# Editing an antibody Fv against an HTH-like domain-containing protein

The target is an HTH-like domain-containing protein from Bacteroidota: MYNNAPPKKLVVMIHLFGIQYSEEVRKAGLKEVVAAAGLSHHLQAELNKGVNLGEYVIVRDPWKSRS

The starting Fv, numbered sequentially along each chain: VH: QVQLPESGPRLVKPSETLSLTCSVSGESSPDDPYVWTWIRQHPGKGLEWIGNIFDNGDTNYSPSLKTRLTISIDTSKNQFYLRLNSATAADTAVYYCARATPLEDDDDDSQYHIVVWGQGTTVTVSS VL: DIVMTQSPLSLPVTPGEPASISCRSSQSLLDAFGFNHLDWYLQKPGQSPQLLIYLASNRVSGVPDRFSGSGSGTYFTLKISRVEAEDVGVYYCMQFLKAPDTFGQGTKVEIK

Predicted complex (target, then binder):
């Protein structure tokens, strides 16, 4: 997903990943996930925002959101 | 404007703990930084990244300092801290606190850059 | 750690002449999205460092267009097309792809 994103959409993809996989990210750790994705360590801040949002929101299924 | 004054003792004895405070002042905004950074500069030498801390308390430390290093944050005081145990003469340097943020005038860049720097404070480790 | 090596370490320049500073990294700084995680800083005498060029080639707002950055992967260049007196100071490249962030040794630019 985020390997093909345009630059502005990179942060959106990080947030969506954090929302969708918040439990997995908490288990693995922000630092480890960001490093495994080949992202700058500063982007831990953006992943953390997605993880926190995962308590309140759900990522839409693209197939279900088609109209 | 955001200002990052550093404070703390300027003279530290060998084997004692070097402790610095960075106070964040100036305009508070919804895009508050998530990455608070310590950087030092040895006499007559270049810049060395020490580590950073995020608003949630997570840290990244330079491997060469990790065993002696603690960076912490108190968001209620708008302060973050550097603690370096077992100081030696090799720790004599100018210490900067800094803030890494995305650049607000480049909508296409989501990366963080070290943009705001404190004025720096000289710490000497000497008997 | 990614080692950053700058050349030259000292660069005396006659006013109005060009200057060129190179920076080599021990590993590629190019990420999967095509961004080179390489920033340039200028530390003027008696001042804190300031960000000058970000992501190898982008000028920070307010930086004169006589400054240009280029390069990719492991080799990067900062050029000043015509050096002015206000450009004196120490220039550092910095990588931020992998922690710890690391700086080059610095290049001291002086007017002779």
């Amino acid at each position: 997903m985020y390997n093909n994103a345009p630059p502005k959409k990179l942060v959106v993809m990080i947030h969506l990943f954090g929302i969708q996989y918040s439990e997995e990210v908490r288990k693995a750790g922000l630092k480890e996930v960001v490093a495994a994705a080949g992202l700058s360590h500063h982007l831990q801040a953006e992943l953390n925002k997605g993880v926190n949002l995962g308590e309140y929101v759900i990522v839409r299924d693209p197939w279900k959101s088609r109209s | 404007q955001v200002q990052l004054p550093e404070s703390g003792p300027r003279l530290v004895k060998p084997s004692e703990t070097l402790s610095l405070t960075c106070s964040v002042s100036g305009e508070s905004s919804p895009d508050d930084p998530y990455v608070w950074t310590w950087i030092r500069q040895h006499p007559g030498k270049g810049l060395e990244w020490i580590g950073n801390i995020f608003d949630n308390g997570d840290t990244n430390y330079s491997p060469s300092l990790k065993t002696r290093l603690t960076i912490s944050i108190d968001t209620s005081k708008n302060q973050f801290y550097l603690r370096l145990n077992s100081a030696t003469a090799a720790d004599t340097a100018v210490y900067y606190c800094a803030r890494a943020t995305p650049l607000e005038d480049d909508d296409d860049d989501s990366q963080y850059h070290i943009v705001v720097w404190g004025q720096g404070t000289t710490v000497t480790v000497s008997s | 750690d990614i080692v950053m090596t700058q050349s030259p370490l000292s660069l005396p320049v006659t006013p109005g002449e060009p200057a060129s500073i190179s920076c080599r990294s021990s590993q590629s700084l190019l990420d999967a999205f095509g961004f080179n995680h390489l920033d340039w800083y200028l530390q003027k005498p008696g001042q804190s460092p300031q960000l000058l060029i970000y992501l190898a080639s982008n000028r920070v707002s307010g930086v004169p267009d006589r400054f240009s950055g280029s390069g990719s992967g492991t080799y990067f260049t900062l050029k000043i097309s015509r050096v002015e007196a206000e450009d004196v100071g120490v220039y550092y490249c910095m990588q931020f792809l992998k922690a710890p962030d690391t700086f080059g040794q610095g290049t001291k630019v002086e007017i002779k």

All structures and binding effects here are model predictions, and experiments might show otherwise.

## Light-chain Phe33Trp

This edit leaves predicted target engagement comparable to that of the starting design, which remains the incumbent. In CDR-L1, Phe33 rests against target Leu10 and Leu39. The larger indole keeps Leu10 and reaches Tyr2 and Ala5 but gives up Leu39, apparently an even trade.

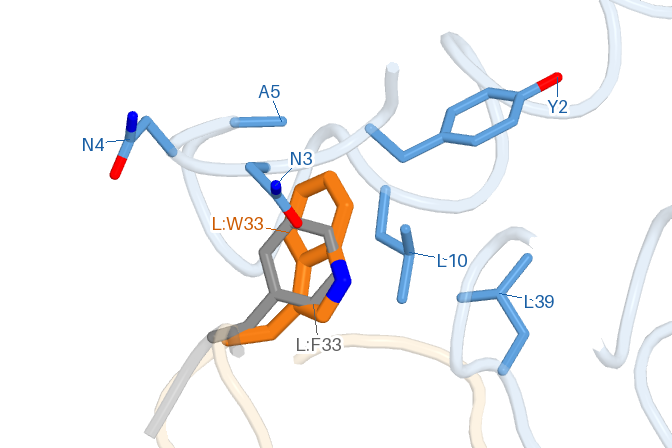
Light-chain Phe33Trp near target Tyr2, Ala5, Leu10 and Leu39, with the old side chain gray, the new one orange and target residues blue. Dashes in these pictures mark polar contacts in a single prediction; the text counts only contacts that most of the models share.

## Heavy-chain Ala100Arg

Next to the incumbent, this variant is predicted to bind worse and is dropped. Ala100, in CDR-H3, only grazes target His42. The arginine variant cannot be placed reliably, but a long, charged side chain may crowd the other residues around that histidine.

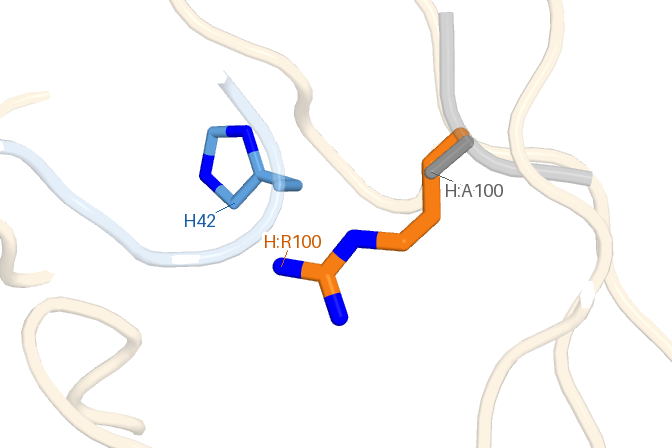
Heavy-chain Ala100Arg beside target His42.

## Heavy-chain Phe54Asn

Predicted recognition of the target is far poorer, and Phe54 stays. This CDR-H2 ring lies across target His42, Gln44 and Ala45, and with asparagine the model finds no dependable binding mode. A small amide probably cannot replace such a broad contact with the helix.

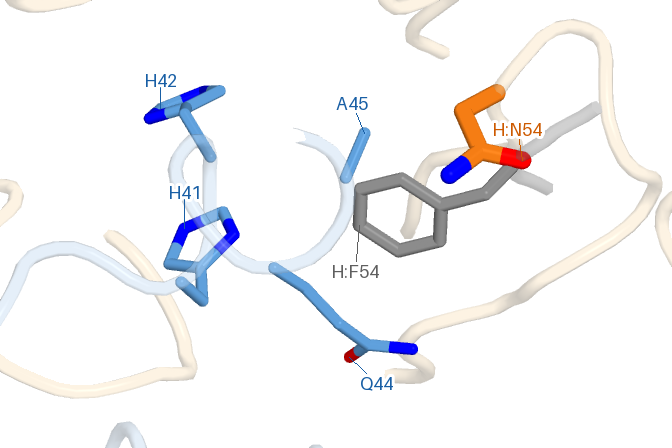
Heavy-chain Phe54Asn with target His41, His42, Gln44 and Ala45.

## Light-chain Ala32Gly and His37Phe

The pair underperforms the incumbent in the model and is set aside. Both sit in CDR-L1, where Ala32 has no stable contact and His37 leans on target Ser40. The variant's placement is uncertain, so I cannot tell a loosened loop from the loss of a polar neighbor for the serine.

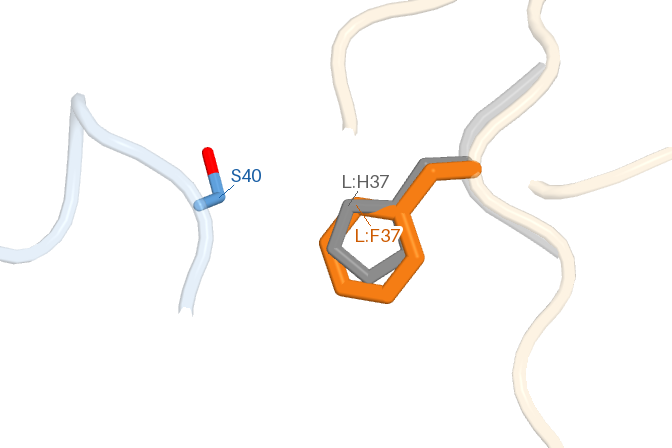
Light-chain His37Phe beside target Ser40.

## Light-chain Ala56Gly

The computed effect on engagement is about neutral, so the incumbent stands. Neither residue at this CDR-L2 position holds a steady contact with the target. Elsewhere, heavy-chain Pro33 settles against target Ala45, without evident benefit.

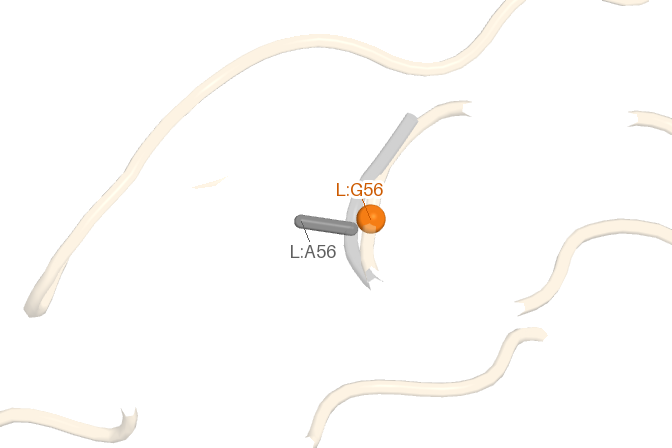
Light-chain Ala56Gly, with no target residue close enough to draw.

## Heavy-chain Asp58Pro, Thr59Ile and Tyr112Leu

This variant is expected to bind far worse than the incumbent and is discarded. In CDR-H2, Asp58 brushes target Leu30 and Gln44, and the Thr59 backbone hydrogen-bonds to Lys31. In CDR-H3, Tyr112 covers target His42, Leu43 and Glu46 and hydrogen-bonds to the glutamate, which leucine's side chain cannot do. That loss is a plausible cause, as is proline distorting CDR-H2, but no trustworthy complex emerges to decide between them.

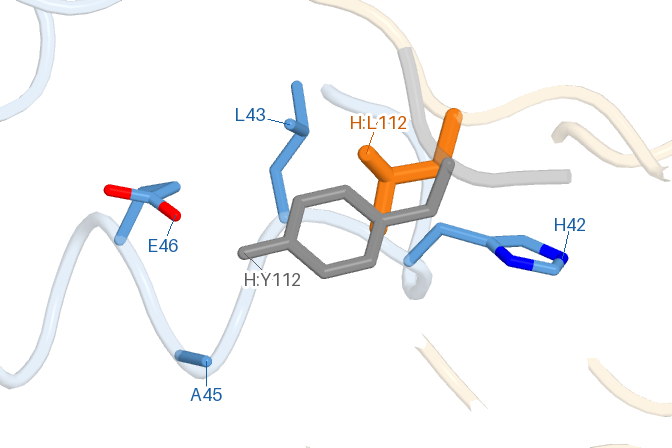
Heavy-chain Tyr112Leu with target His42, Leu43, Ala45 and Glu46.

## Heavy-chain Asp58Gly and Asp107Tyr, light-chain Leu97Ile

Modelled recognition is far poorer, and none of these edits is kept. All the original residues touch the target lightly: heavy-chain Asp58 at Leu30 and Gln44, Asp107 at Lys8, and light-chain Leu97, in CDR-L3, from Gly38 to Ser40. The variant has no reliable placement, and such faint contacts do not explain so large a drop.

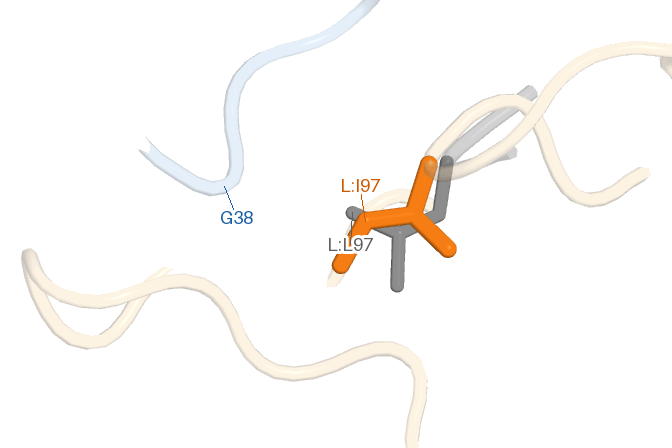
Light-chain Leu97Ile near target Gly38.

## Heavy-chain Val35Glu and Asp108Asn, light-chain Phe35Ser

This set falls short of the incumbent in the prediction and is dropped. Heavy-chain Val35, in CDR-H1, presses on target His42, while heavy-chain Asp108 and light-chain Phe35 skim target Pro7. Burying a carboxylate in place of valine could be costly, though with the complex unresolved and the edits combined, that is a guess.

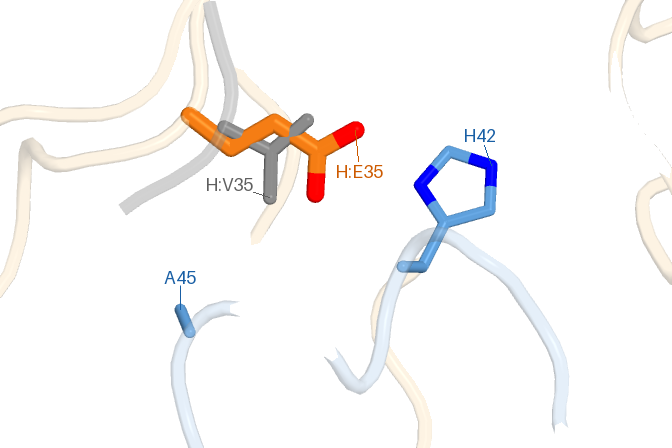
Heavy-chain Val35Glu beside target His42 and Ala45.

## Light-chain Phe96Asn

This edit improves predicted engagement, and the variant becomes the incumbent. Phe96, in CDR-L3, lies against target His42; asparagine keeps that contact and adds a hydrogen bond from its backbone to Ser40. Light-chain Ala32 and Leu97 now meet target Gly38 and Ser40, respectively, and heavy-chain Pro33 meets Ala45. I infer that removing the bulky ring lets the target seat more closely.

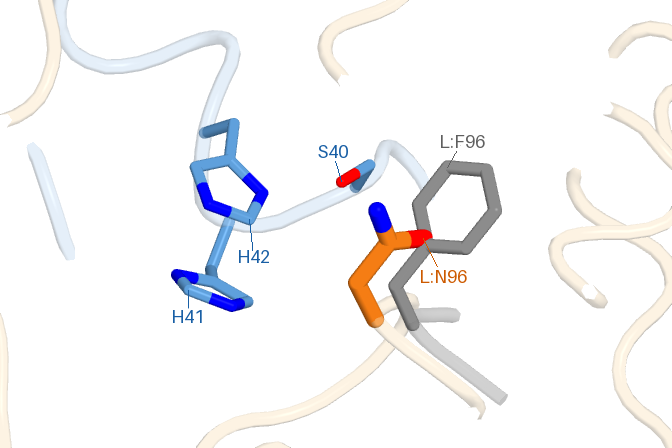
Light-chain Phe96Asn with target Ser40, His41 and His42.

## Heavy-chain Ser110Gly, light-chain Phe33Trp and Asn96Pro

Next to the incumbent, this variant is predicted to bind better, and all its edits carry forward. Light-chain Pro96 hydrogen-bonds through its backbone to target His42 as well as Ser40, perhaps because the ring holds its carbonyl in position. Trp33 retains its predecessor's contacts with target Leu10 and Leu39, though not Tyr2.

In CDR-H3, Gly110 gives up serine's packing and hydrogen bond at target Pro7 and merely brushes Val11 and Leu43. Heavy-chain Asp108 also leaves Pro7, while heavy-chain Pro33 reaches target Lys49 and Asn60 bonds to His41. No single edit can take the credit, and Trp33 alone was neutral in the starting design.

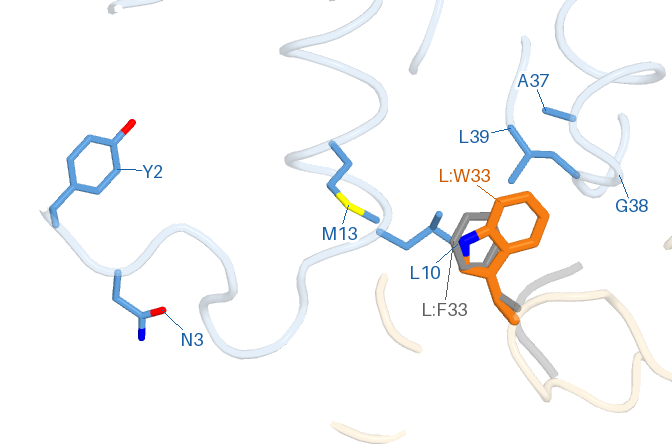
Light-chain Phe33Trp near target Tyr2, Leu10, Met13 and Leu39.

## Heavy-chain Asn56Arg

Computed recognition is far poorer, so Asn56 stays. In CDR-H2, the asparagine rests on target Asn48. Arginine keeps that contact, adds a hydrogen bond to it and reaches Leu30, but heavy-chain Asn60 loses its bond to target His41. The local gains do not explain the result; possibly the longer, positive side chain unsettles the loop.

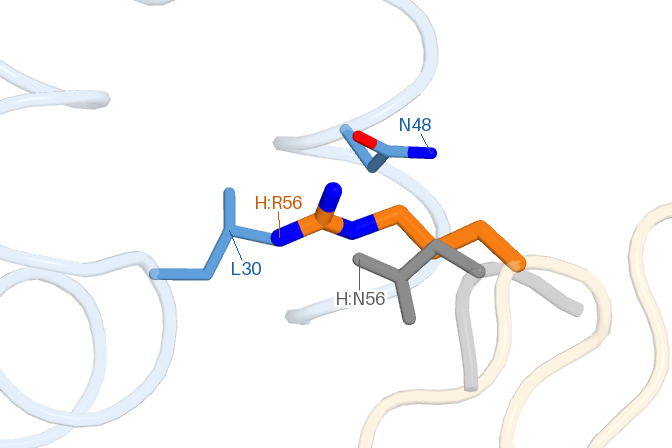
Heavy-chain Asn56Arg with target Leu30 and Asn48.

## Light-chain Phe35Tyr and His37Met

The pair outperforms the incumbent in the model and replaces it. In CDR-L1, Phe35 only grazes target Leu10, whereas tyrosine sits against Pro6, a common pairing of aromatic and proline rings. Met37 touches target Ser40 as lightly as histidine does.

Heavy-chain Asn52 and Asn60 gain hydrogen bonds to target His41 and Gln44, respectively, and heavy-chain Asp107 forms a salt bridge with Lys8. Light-chain Trp33 loses target Leu39, and Leu97 loses Ser40. The benefit may come from a shift of the whole interface, and I cannot assign it to either edit.

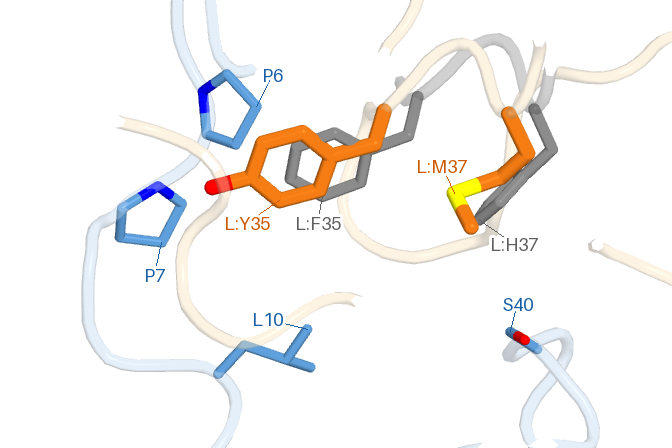
Light-chain Phe35Tyr and His37Met with target Pro6, Pro7, Leu10 and Ser40.

## Light-chain Ala32Ser

Predicted engagement is comparable to the incumbent's, and alanine is retained. Ala32 now nestles against target Gly38, with a hydrogen bond between their backbones. Serine preserves this and bonds to the main chain of Ala37 and Gly38. Heavy-chain Pro33 loses target Lys49 and Asn52 loses His41, however, which may cancel the gain.

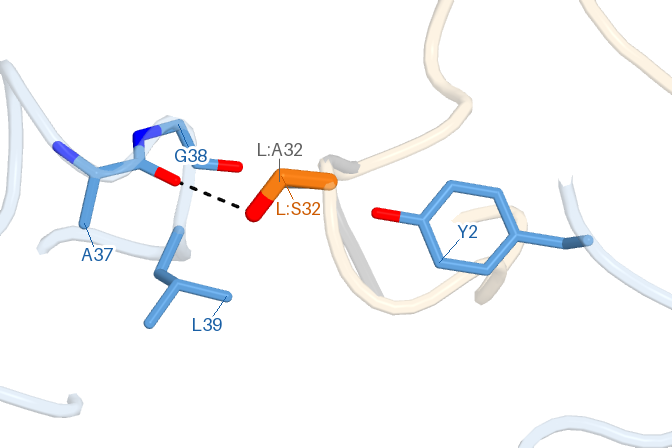
Light-chain Ala32Ser near target Ala37, Gly38 and Leu39.

## Heavy-chain Asn52Asp, Asn56Lys and Asp109Gln

This variant is expected to bind worse than the incumbent and is not kept. In CDR-H2, Asp52 lacks asparagine's hydrogen bond to target His41, and Lys56 loses even a light touch on Leu30 and Asn48. In CDR-H3, Asp109 lies against target Lys8 and Leu10 and accepts hydrogen bonds from the backbone of Lys9 and Leu10, a good role for a short carboxylate. Glutamine only skims that segment.

Heavy-chain Phe54 gains target Leu30 and Asn48, and Asp55 bonds to Asn48, but heavy-chain Asp31 loses Lys49 and Pro33 loses Ala45 and Glu46. Any of the edits could contribute.

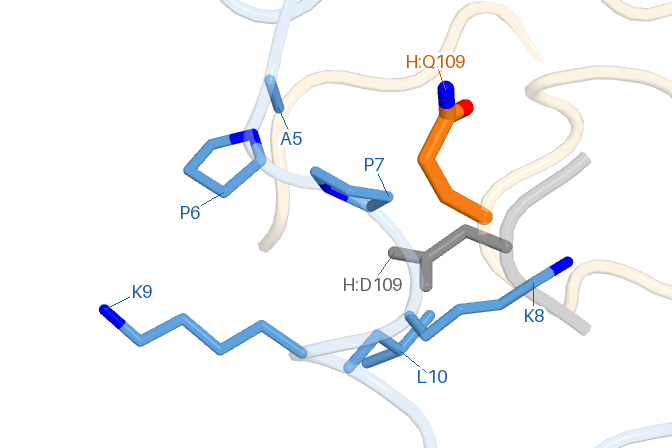
Heavy-chain Asp109Gln with target Lys8, Lys9 and Leu10.

## Heavy-chain Phe54Gln

Modelled recognition is poorer, and Phe54 again stays. Glutamine keeps the contacts with target Gln44 and Ala45 and bonds to the Ala45 backbone, but loses His42. Heavy-chain Asn52 and Asn60 also lose their bonds to target His41 and Lys31, respectively. Together with the asparagine variant, this suggests that an amide is a poor substitute for the ring.

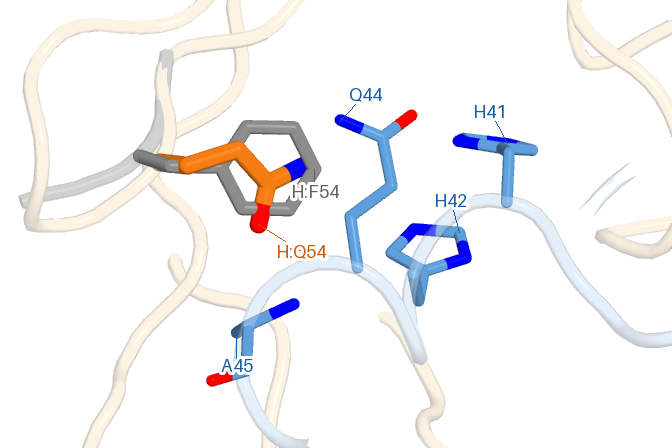
Heavy-chain Phe54Gln with target His41, His42, Gln44 and Ala45.

## Heavy-chain Val35Thr, light-chain Asp31Phe and Ala32Gly

This set falls far below the incumbent in the prediction and is discarded. Heavy-chain Val35 supports target His42, light-chain Asp31 brushes Gly38 and Leu39, and Ala32 holds Gly38. The variant's binding mode is undetermined. Added polarity beside the histidine or a reshaped CDR-L1 could be responsible.

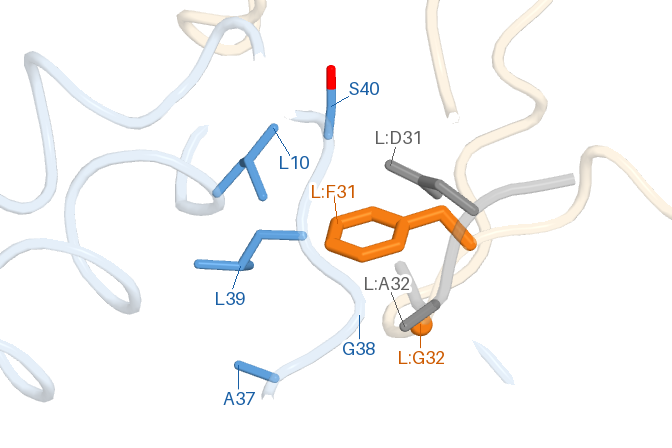
Light-chain Asp31Phe and Ala32Gly near target Ala37, Gly38, Leu39 and Ser40.

## Heavy-chain Tyr112Ser and light-chain Asp101Gln

Predicted engagement is greatly reduced, and the incumbent stands. Serine is too short to match the reach of Tyr112 over target His42, Leu43 and Glu46. In CDR-L3, glutamine replaces the carboxylate that hydrogen-bonds to target His41. No credible complex emerges, and either loss could matter.

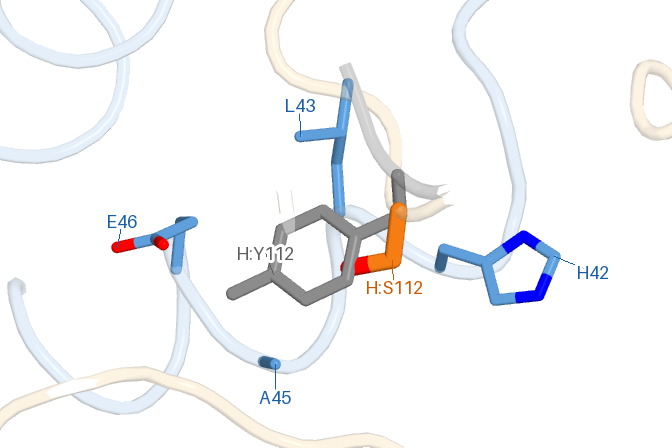
Heavy-chain Tyr112Ser, laid onto the earlier design's pose, with target His42, Leu43, Ala45 and Glu46.

## What this target wants from a binder

The best design carries heavy-chain Ser110Gly and light-chain Phe33Trp, Phe35Tyr, His37Met and Phe96Pro. It is predicted to bind far better than the start, with a confidently modelled interface.

Its sequence is: VH: QVQLPESGPRLVKPSETLSLTCSVSGESSPDDPYVWTWIRQHPGKGLEWIGNIFDNGDTNYSPSLKTRLTISIDTSKNQFYLRLNSATAADTAVYYCARATPLEDDDDDGQYHIVVWGQGTTVTVSS VL: DIVMTQSPLSLPVTPGEPASISCRSSQSLLDAWGYNMLDWYLQKPGQSPQLLIYLASNRVSGVPDRFSGSGSGTYFTLKISRVEAEDVGVYYCMQPLKAPDTFGQGTKVEIK

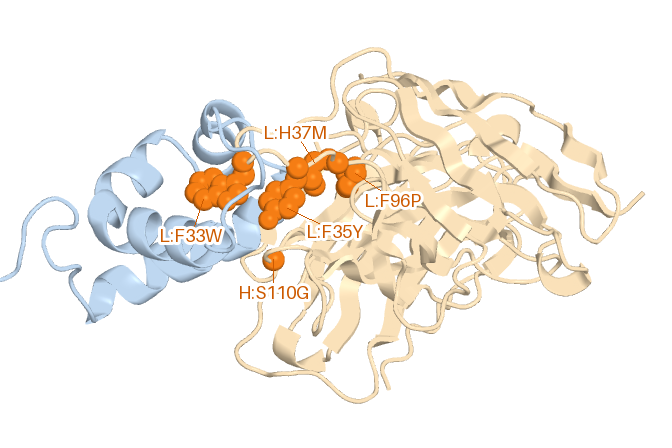
The final complex, with the target pale blue, the binder pale orange and side chains that differ from the start as orange spheres.

The predictions favor a close fit around target His41 and His42. Heavy-chain Asn52 and light-chain Asp101 give His41 polar partners, while heavy-chain Val35, Phe54 and Tyr112 surround His42 with nonpolar and aromatic surface, the tyrosine also bonding to Glu46. Of these, only Phe54 was tested alone. At light-chain position 96, a compact residue whose backbone can reach the target is preferred to phenylalanine.

Near the target's N terminus, the favored design uses acidic and aromatic side chains. Heavy-chain Asp107 pairs with Lys8, and Asp109 holds the backbone of Lys9 and Leu10. Light-chain Tyr35 covers Pro6, and Trp33 ends up against Pro7, Leu10 and Met13.

The predictions disfavor amides at heavy-chain 54 and arginine at heavy-chain 56 or 100. With less certainty, since these edits came in groups, they also discourage polar replacements for heavy-chain Val35, smaller residues for Tyr112 and glycine at light-chain 32. An extra local hydrogen bond is not enough by itself: every variant that improves in the model also gains contacts away from the edited positions.